# A nanobody on the helical face of a YdeI/OmpD-associated protein

The binder covers a largely helical surface of a YdeI/OmpD-associated family protein from Elizabethkingia. Two stretches of the target chain form this face, setting leucine, cysteine, alanine and isoleucine among several glutamates.

Target sequence: MHVILYEDHSPYEIPEELKLCLLEEPYVYDIFEAYTDGKKKTITKWIYSAKSEQTKAERIAKVISDIVDKNPRY

Starting nanobody: QVQLVESGGGLVQAGDSLRVSCAGSGFTGLILTMGWFRQAPGKEREFVASILGYTRIKYADSVRGRFTISRDNAESMMYLQMNSLKPEDTAVYYCAAREIVRTPGGSLEVAEYWGQGTQVTVSS

Backbone model:
């Protein structure tokens, strides 16, 4: 008998759709990419658990807004 | 085939309000950003307002506080409420949209679409 351990150490890979969305705002993609893999996975899971395209788009917009608000530019 | 159709333009007096609308059709992917641009005679087309999703909104400085962009729950409709209109707001107003589409090769790209425009004329 052996115990199977499930570990979530897989490298984060940004969904292509999310990457394109983050690139719509200056600096947002770079800031998102600097997050830990755990944080990026959590945000991505939240976005893509949306039940509709409208909710997904709004969640992406909220992530972008939060990044911009915490990293103001001149 | 994606189409954007503006409506609601017209002739108004300075200080009046006007609401312009953009009806979109033919989208197959995520509508990433929608926006309004305007072009006055003899000038380059200029940014007016944009909305990403339903709540991430940007305005040109010249319209901030006077104009309001919105998008309804049917993601194909967008509006621009224009209050306290000035003669310098006279322009053709264009709707634009950016959609994430899948190429024949299977990758994703951003496609950009433009409407034909609606004339807004503000007399003094």
């Amino acid at each position: 008998m052996h115990v199977i351990l499930y570990e979530d150490h897989s490298p984060y890979e940004i969904p292509e759709e999310l990457k394109l969305c983050l690139l719509e705002e200056p600096y947002v993609y770079d800031i998102f990419e600097a997050y830990t893999d755990g944080k990026k996975k959590t945000i991505t899971k939240w976005i893509y658990s949306a039940k509709s395209e409208q909710t997904k788009a709004e969640r992406i917009a909220k992530v972008i807004s939060d990044i911009v608000d915490k990293n103001p530019r001149y | 085939q994606v189409q954007l159709v503006e409506s609601g333009g017209g002739l108004v007096q300075a200080g009046d309000s006007l609401r312009v609308s953009c009806a979109g059709s033919g989208f197959t992917g995520l509508i990433l950003t929608m926006g309004w641009f305007r072009q006055a005679p003899g000038k380059e087309r200029e940014f007016v307002a944009s909305i990403l999703g339903y709540t991430r909104i940007k305005y040109a400085d010249s319209v901030r506080g006077r104009f309001t962009i919105s998008r309804d729950n049917a993601e194909s409709m967008m509006y621009l409420q224009m209050n306290s209109l000035k003669p310098e707001d006279t322009a053709v107003y264009y709707c634009a949209a950016r959609e994430i589409v899948r190429t024949p090769g299977g990758s994703l790209e951003v496609a950009e679409y433009w409407g034909q425009g609606t004339q807004v004329t503000v007399s003094s």

Structures and outcomes alike are computed, so every verdict on binding is a prediction drawn from scoring a modeled interface. Numbering is sequential along each chain and follows no antibody scheme. Each round mutates the template, the best design so far, and is compared with it.

## The edges of the footprint

Round 1 introduces p.Ser107Glu/p.Leu108Tyr in CDR3 and is inferior by the score. Tyr108 reproduces the leucine's contacts with target Glu16 and Glu17, including the backbone hydrogen bond. Glu107, like the serine, only grazes target Glu16, where a second acid may be unwelcome. Farther away, binder Tyr54 and Thr55 lose their hydrogen bonds to target Glu58.

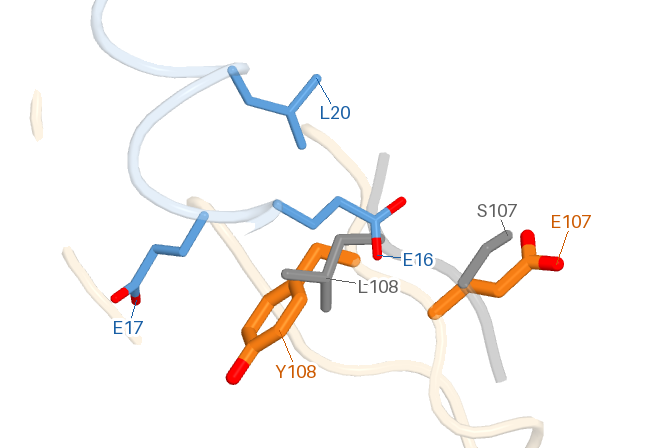
The p.Ser107Glu/p.Leu108Tyr site near target Glu16, Glu17 and Leu20, with old side chains gray, new ones orange and target residues blue. Throughout, dashed lines are the polar contacts of just the one model drawn; some don't hold up in repeat predictions, and the text doesn't count them.

In round 2, p.Arg56Thr/p.Ser107Pro gives an inferior score. Arg56 in CDR2 forms a salt bridge with target Glu25 and leans on Ser65 and Val68, whereas the short, neutral threonine hardly reaches the surface. Position 107 stays peripheral, so the lost charge and reach are the likelier cause.

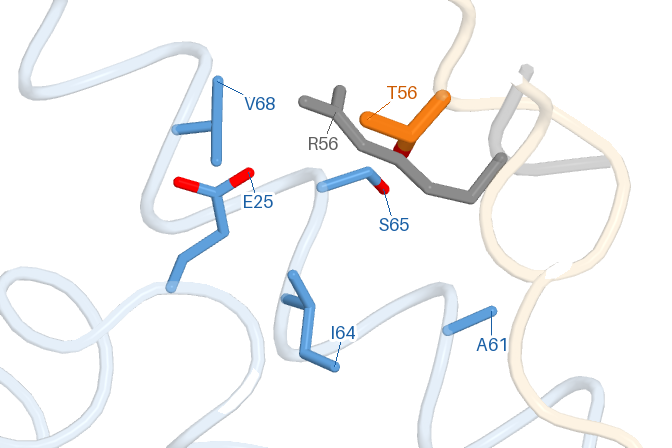
p.Arg56Thr beside target Glu25, Ser65 and Val68.

## The helical face beneath CDR1 and CDR2

Round 3 tests p.Leu30Lys/p.Tyr54Leu, which is far inferior by the score. In the template, Leu30 of CDR1 rests against target Glu17, while Tyr54 of CDR2 covers target Gln54 and Glu58. The variant cannot be placed reliably, so its contacts offer no explanation.

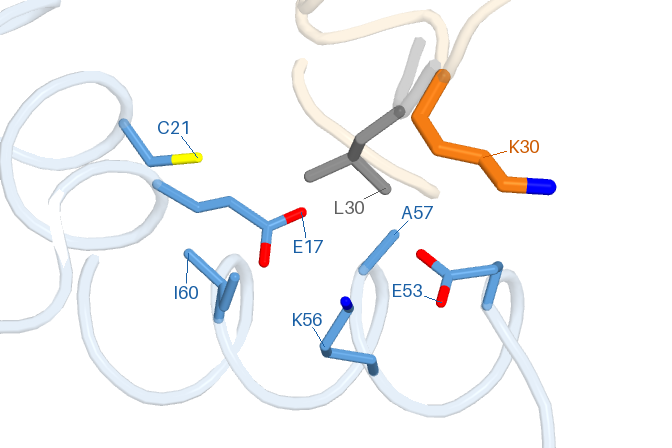
p.Leu30Lys near target Glu17, Cys21 and Ala57.

The score also rates round 4, p.Leu30Ile/p.Tyr54Val, inferior. Both replacements are hydrophobic but branch close to the backbone, and the binding orientation is again uncertain. Side-chain shape may matter at one or both sites.

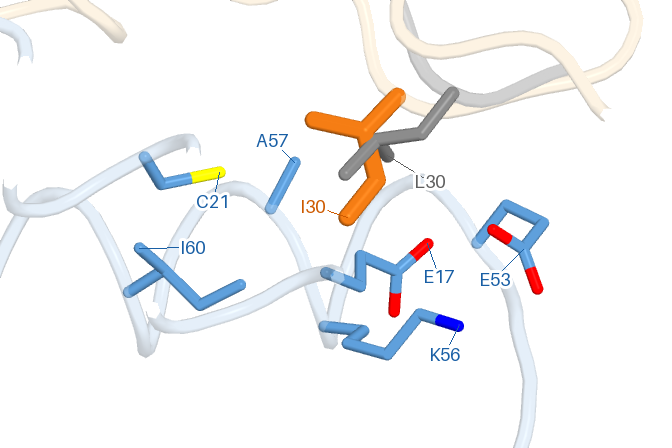
p.Leu30Ile near target Glu17, Cys21 and Ala57.

Round 5 brings p.Gly53Leu/p.Ala111Val and is far superior by the score. Gly53 in CDR2, having no side chain, only skims the target. Leu53 nestles against target Cys21, Ala57, Ile60 and Ala61, spanning both helical stretches. Its neighbors adjust: binder Leu52 gains target Glu24 and Glu25, and Tyr54 trades target Glu58 for Ala57.

Position 111 has no persistent contact before or after. Burial of nonpolar surface by the leucine is therefore the probable source of the gain, although neither mutation is tested alone. Both enter the template.

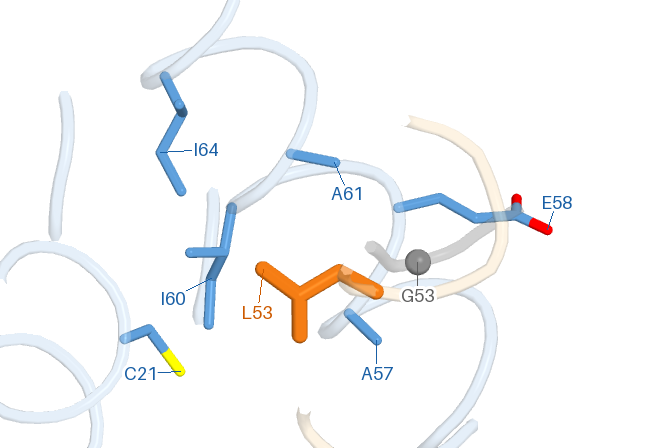
p.Gly53Leu among target Cys21, Ala57, Ile60 and Ala61.

With p.Leu52Asn/p.Thr55Ser, round 6 is far inferior by the score. Leu52 lies against target Glu24 and Glu25, and Thr55 brushes target Glu58 and Ala61, but neither replacement holds a lasting contact. Binder Arg56 also loses its hold on target Ile64 and Ser65. A smaller, more polar pair seems to seat this loop less well.

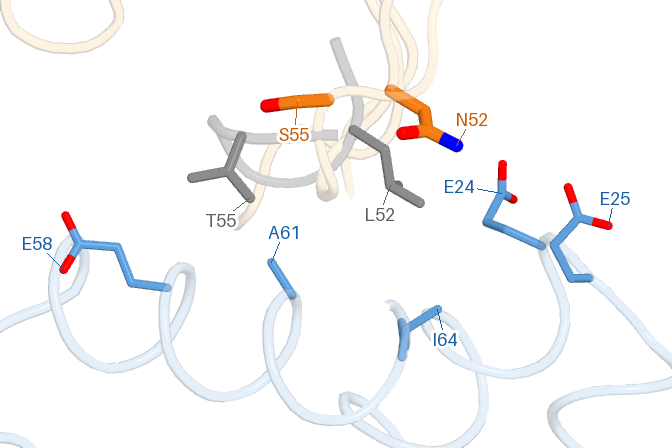
p.Leu52Asn/p.Thr55Ser near target Glu24, Glu25, Glu58 and Ala61.

Round 7, p.Leu32Lys/p.Leu53Tyr, receives a far inferior score. The template's Leu32, in CDR1, touches target Cys21 and Glu24, and shares that cysteine with Leu53. No dependable binding mode emerges for the variant. Tyrosine may be too bulky here, or lysine's charge ill suited to the cysteine's surroundings.

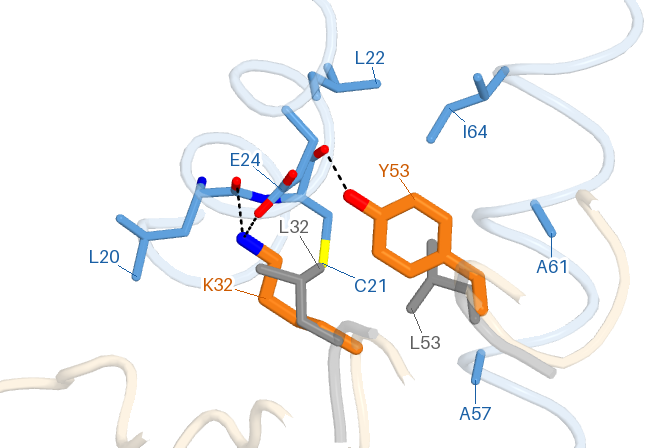
p.Leu32Lys/p.Leu53Tyr around target Cys21, Glu24, Ala57 and Ala61.

In round 8 the pair is p.Leu32Lys/p.Leu53Pro, and the design is far inferior by the score. Its placement is unresolved too. Proline constrains the backbone and lacks leucine's reach, though its effect cannot be separated from the lysine's.

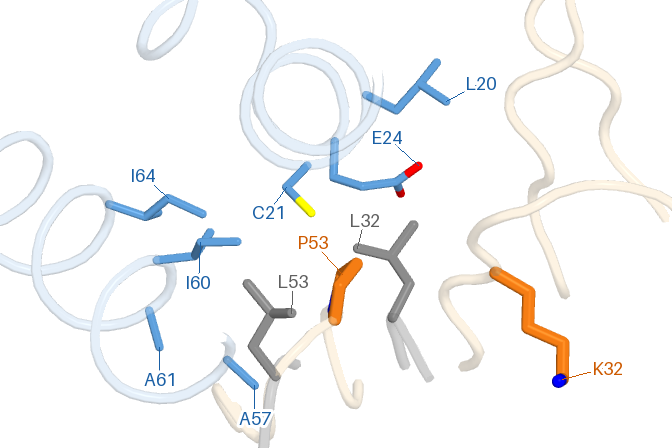
p.Leu32Lys/p.Leu53Pro around target Cys21, Glu24, Ile60 and Ala61.

For p.Leu32Ser/p.Leu53Val in round 9, the score is far inferior. Both side chains shrink, and the model finds no convincing arrangement. Plausibly, too little nonpolar bulk remains to cover target Cys21.

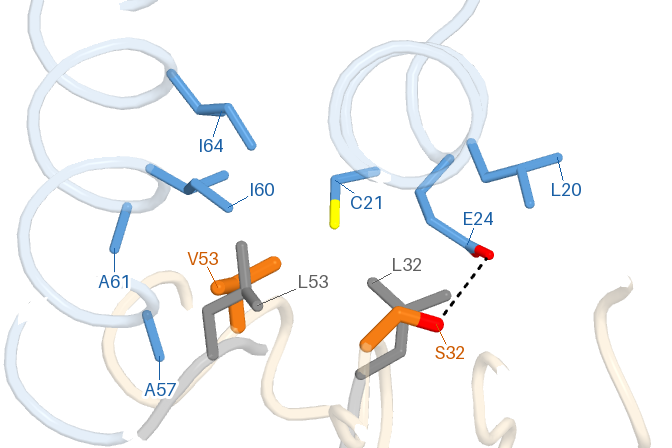
p.Leu32Ser/p.Leu53Val around target Cys21, Glu24, Ile60 and Ala61.

## The acidic rim and its neighbors

Round 10 applies p.Leu52Arg/p.Arg98His and proves far inferior by the score. Arg52 replaces the leucine's packing with salt bridges to target Glu24 and Glu25. Meanwhile the CDR3 bridge from Arg98 to Glu24 disappears, and the shorter, mostly neutral histidine scarcely meets that residue. The new ion pairs apparently fail to repay what is lost, perhaps because charged groups must shed water to form them.

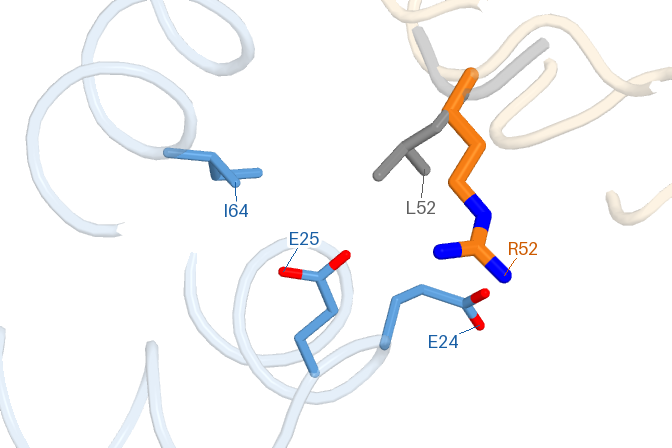
p.Leu52Arg beside target Glu24, Glu25 and Ile64.

Round 11 combines p.Thr33Ser/p.Val110Ile and is superior by the score. Thr33 in CDR1 grazes target Glu24, while serine makes no regular contact. Val110 in CDR3 sits against target Leu20, while isoleucine only brushes Leu20 and Glu24. Binder Leu52 also slips off target Glu25. These lighter contacts do not explain the improvement. Both mutations are carried into the template.

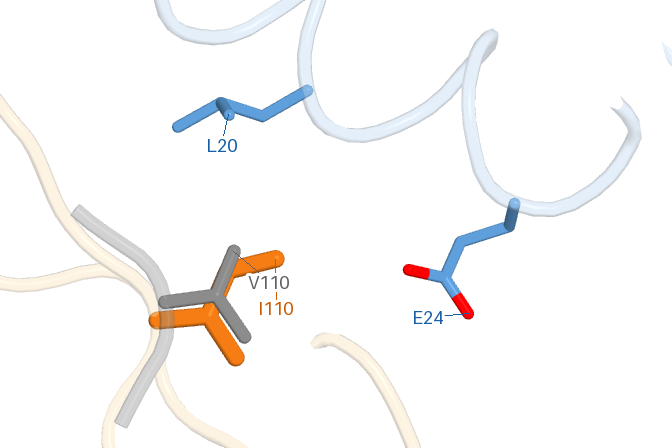
p.Val110Ile beside target Leu20 and Glu24.

The score judges round 12, p.Arg56Asn/p.Ile110Val, far inferior. In this template Arg56 pairs with target Glu25, lies along Ala61 and Ile64, and hydrogen-bonds to Ser65. Asparagine manages just a hydrogen bond to Glu25. Val110 regains its packing against target Leu20, so the arginine looks like the main loss, although the reversion may contribute.

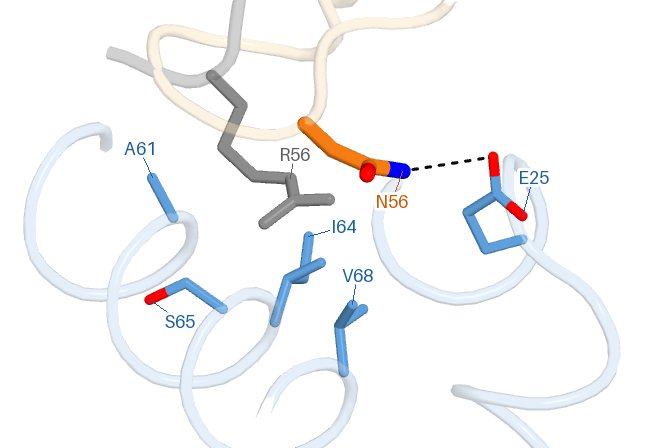
p.Arg56Asn beside target Glu25, Ala61, Ile64 and Ser65.

## The central patch and its borders

Round 13 makes p.Leu32Ile/p.Tyr54Ile, a design far inferior by the score. Ile32 retains target Cys21 and Glu24, but Ile54 meets target Glu58 in place of Gln54 and Ala57. Binder Leu53, though unchanged, loses target Cys21 and Ala57, suggesting that its fit depends on the shapes around it.

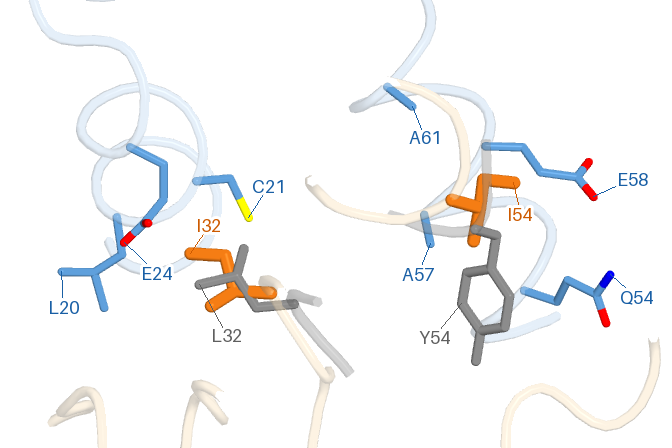
p.Leu32Ile/p.Tyr54Ile near target Cys21, Glu24, Gln54, Ala57 and Glu58.

A far inferior score follows p.Leu30Val/p.Leu53Ile in round 14. Leu30 reaches target Glu17 and Ala57, whereas valine makes only glancing contacts. Ile53 keeps target Cys21, Ile60 and Ala61 but exchanges Ala57 for Ile64. Both positions thus leave Ala57, hinting that hydrophobicity is insufficient without the matching geometry.

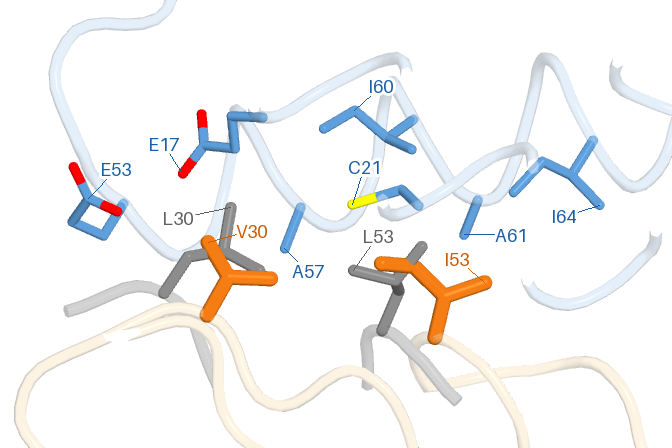
p.Leu30Val/p.Leu53Ile near target Glu17, Cys21, Ala57, Ile60 and Ile64.

Round 15, with p.Tyr54Trp/p.Arg98Leu, is far inferior by the score. Despite its larger ring, tryptophan gives up the tyrosine's packing and merely skims target Ala57. Leucine cannot form the salt bridge to target Glu24. Either loss could account for the result.

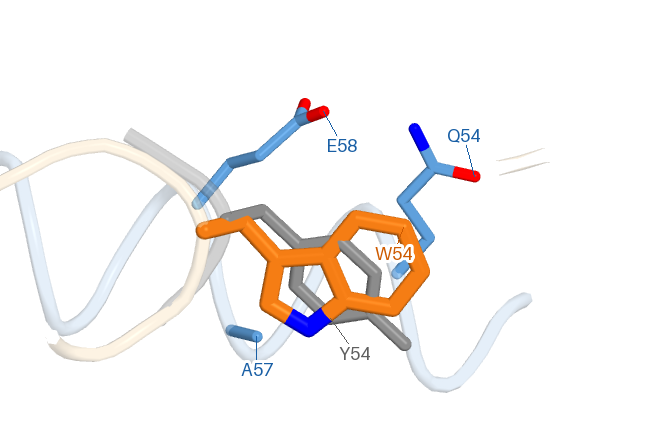
p.Tyr54Trp beside target Gln54, Ala57 and Glu58.

In round 16, p.Leu32Lys/p.Arg56His comes out far inferior by the score. Lys32 keeps target Cys21, adds Leu20 and forms a salt bridge with Glu24, so lysine here does not always prevent a defined complex. His56 touches target Ile64 and Val68, but loses the bond to Ser65 and offers Glu25 only a hydrogen bond. As in round 10, a new ion pair does not appear to offset the accompanying losses.

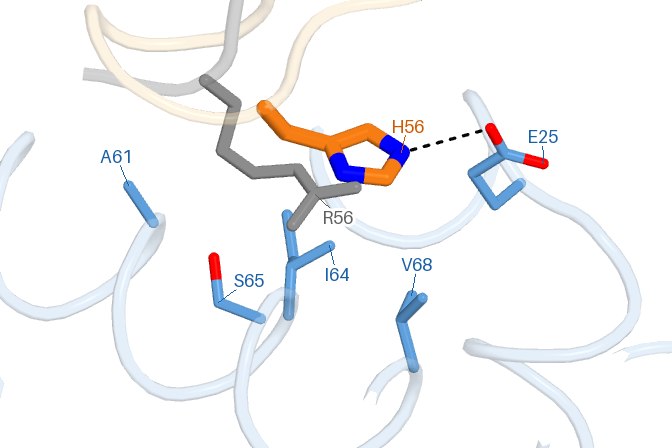
p.Arg56His beside target Glu25, Ile64, Ser65 and Val68.

Round 17 pairs p.Tyr54Ile/p.Arg98Lys and is inferior by the score. Ile54 contacts target Gln54, Ala57 and Glu58, and Lys98 preserves the bridge to target Glu24, although binder Leu30 leaves Ala57. The retained charge may explain why the decline is milder than with histidine or leucine at 98, but the partner mutations differ.

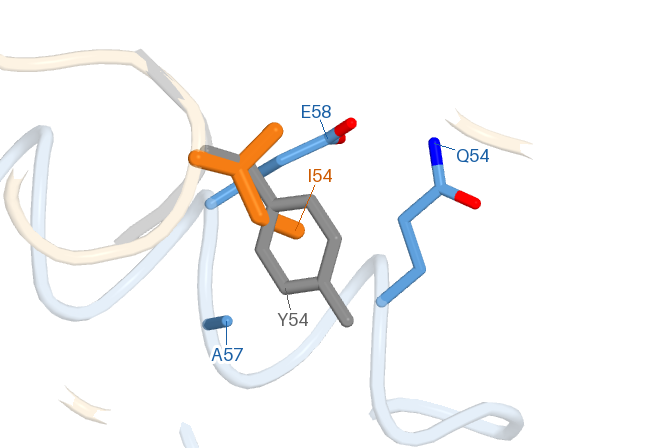
p.Tyr54Ile beside target Gln54, Ala57 and Glu58.

## The interface as a whole

The best design is that of round 11, carrying p.Thr33Ser/p.Gly53Leu/p.Val110Ile/p.Ala111Val. It is far superior to the starting nanobody by the score, and its interface is predicted with confidence.

Final nanobody: QVQLVESGGGLVQAGDSLRVSCAGSGFTGLILSMGWFRQAPGKEREFVASILLYTRIKYADSVRGRFTISRDNAESMMYLQMNSLKPEDTAVYYCAAREIVRTPGGSLEIVEYWGQGTQVTVSS

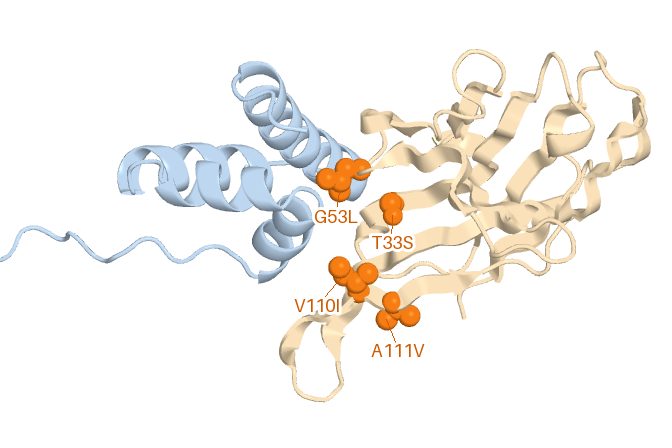
The final complex, with the target pale blue, the binder pale orange and the side chains that differ from the start as orange spheres.

The predictions favor a hydrophobic center of specific shape. Binder Leu53 covers target Cys21, Ala57, Ile60 and Ala61, supported by leucines at 30, 32 and 52 and by Tyr54 against target Gln54 and Ala57. In CDR3, Ile100 rests on target Leu20, and Leu108 meets target Glu16 and Glu17. Ser33, Ile110 and Val111 are retained without a clear contact-based explanation.

At the rim, the models favor long, positive side chains: binder Arg98 for target Glu24, and Arg56 for target Glu25, which the untested binder Lys58 also engages.

Because mutations come in pairs, individual preferences remain inferences. The predictions nonetheless argue against shortening or neutralizing those arginines, replacing Tyr54, or swapping the central leucines for charged, polar or differently shaped residues, even when the swap creates a salt bridge.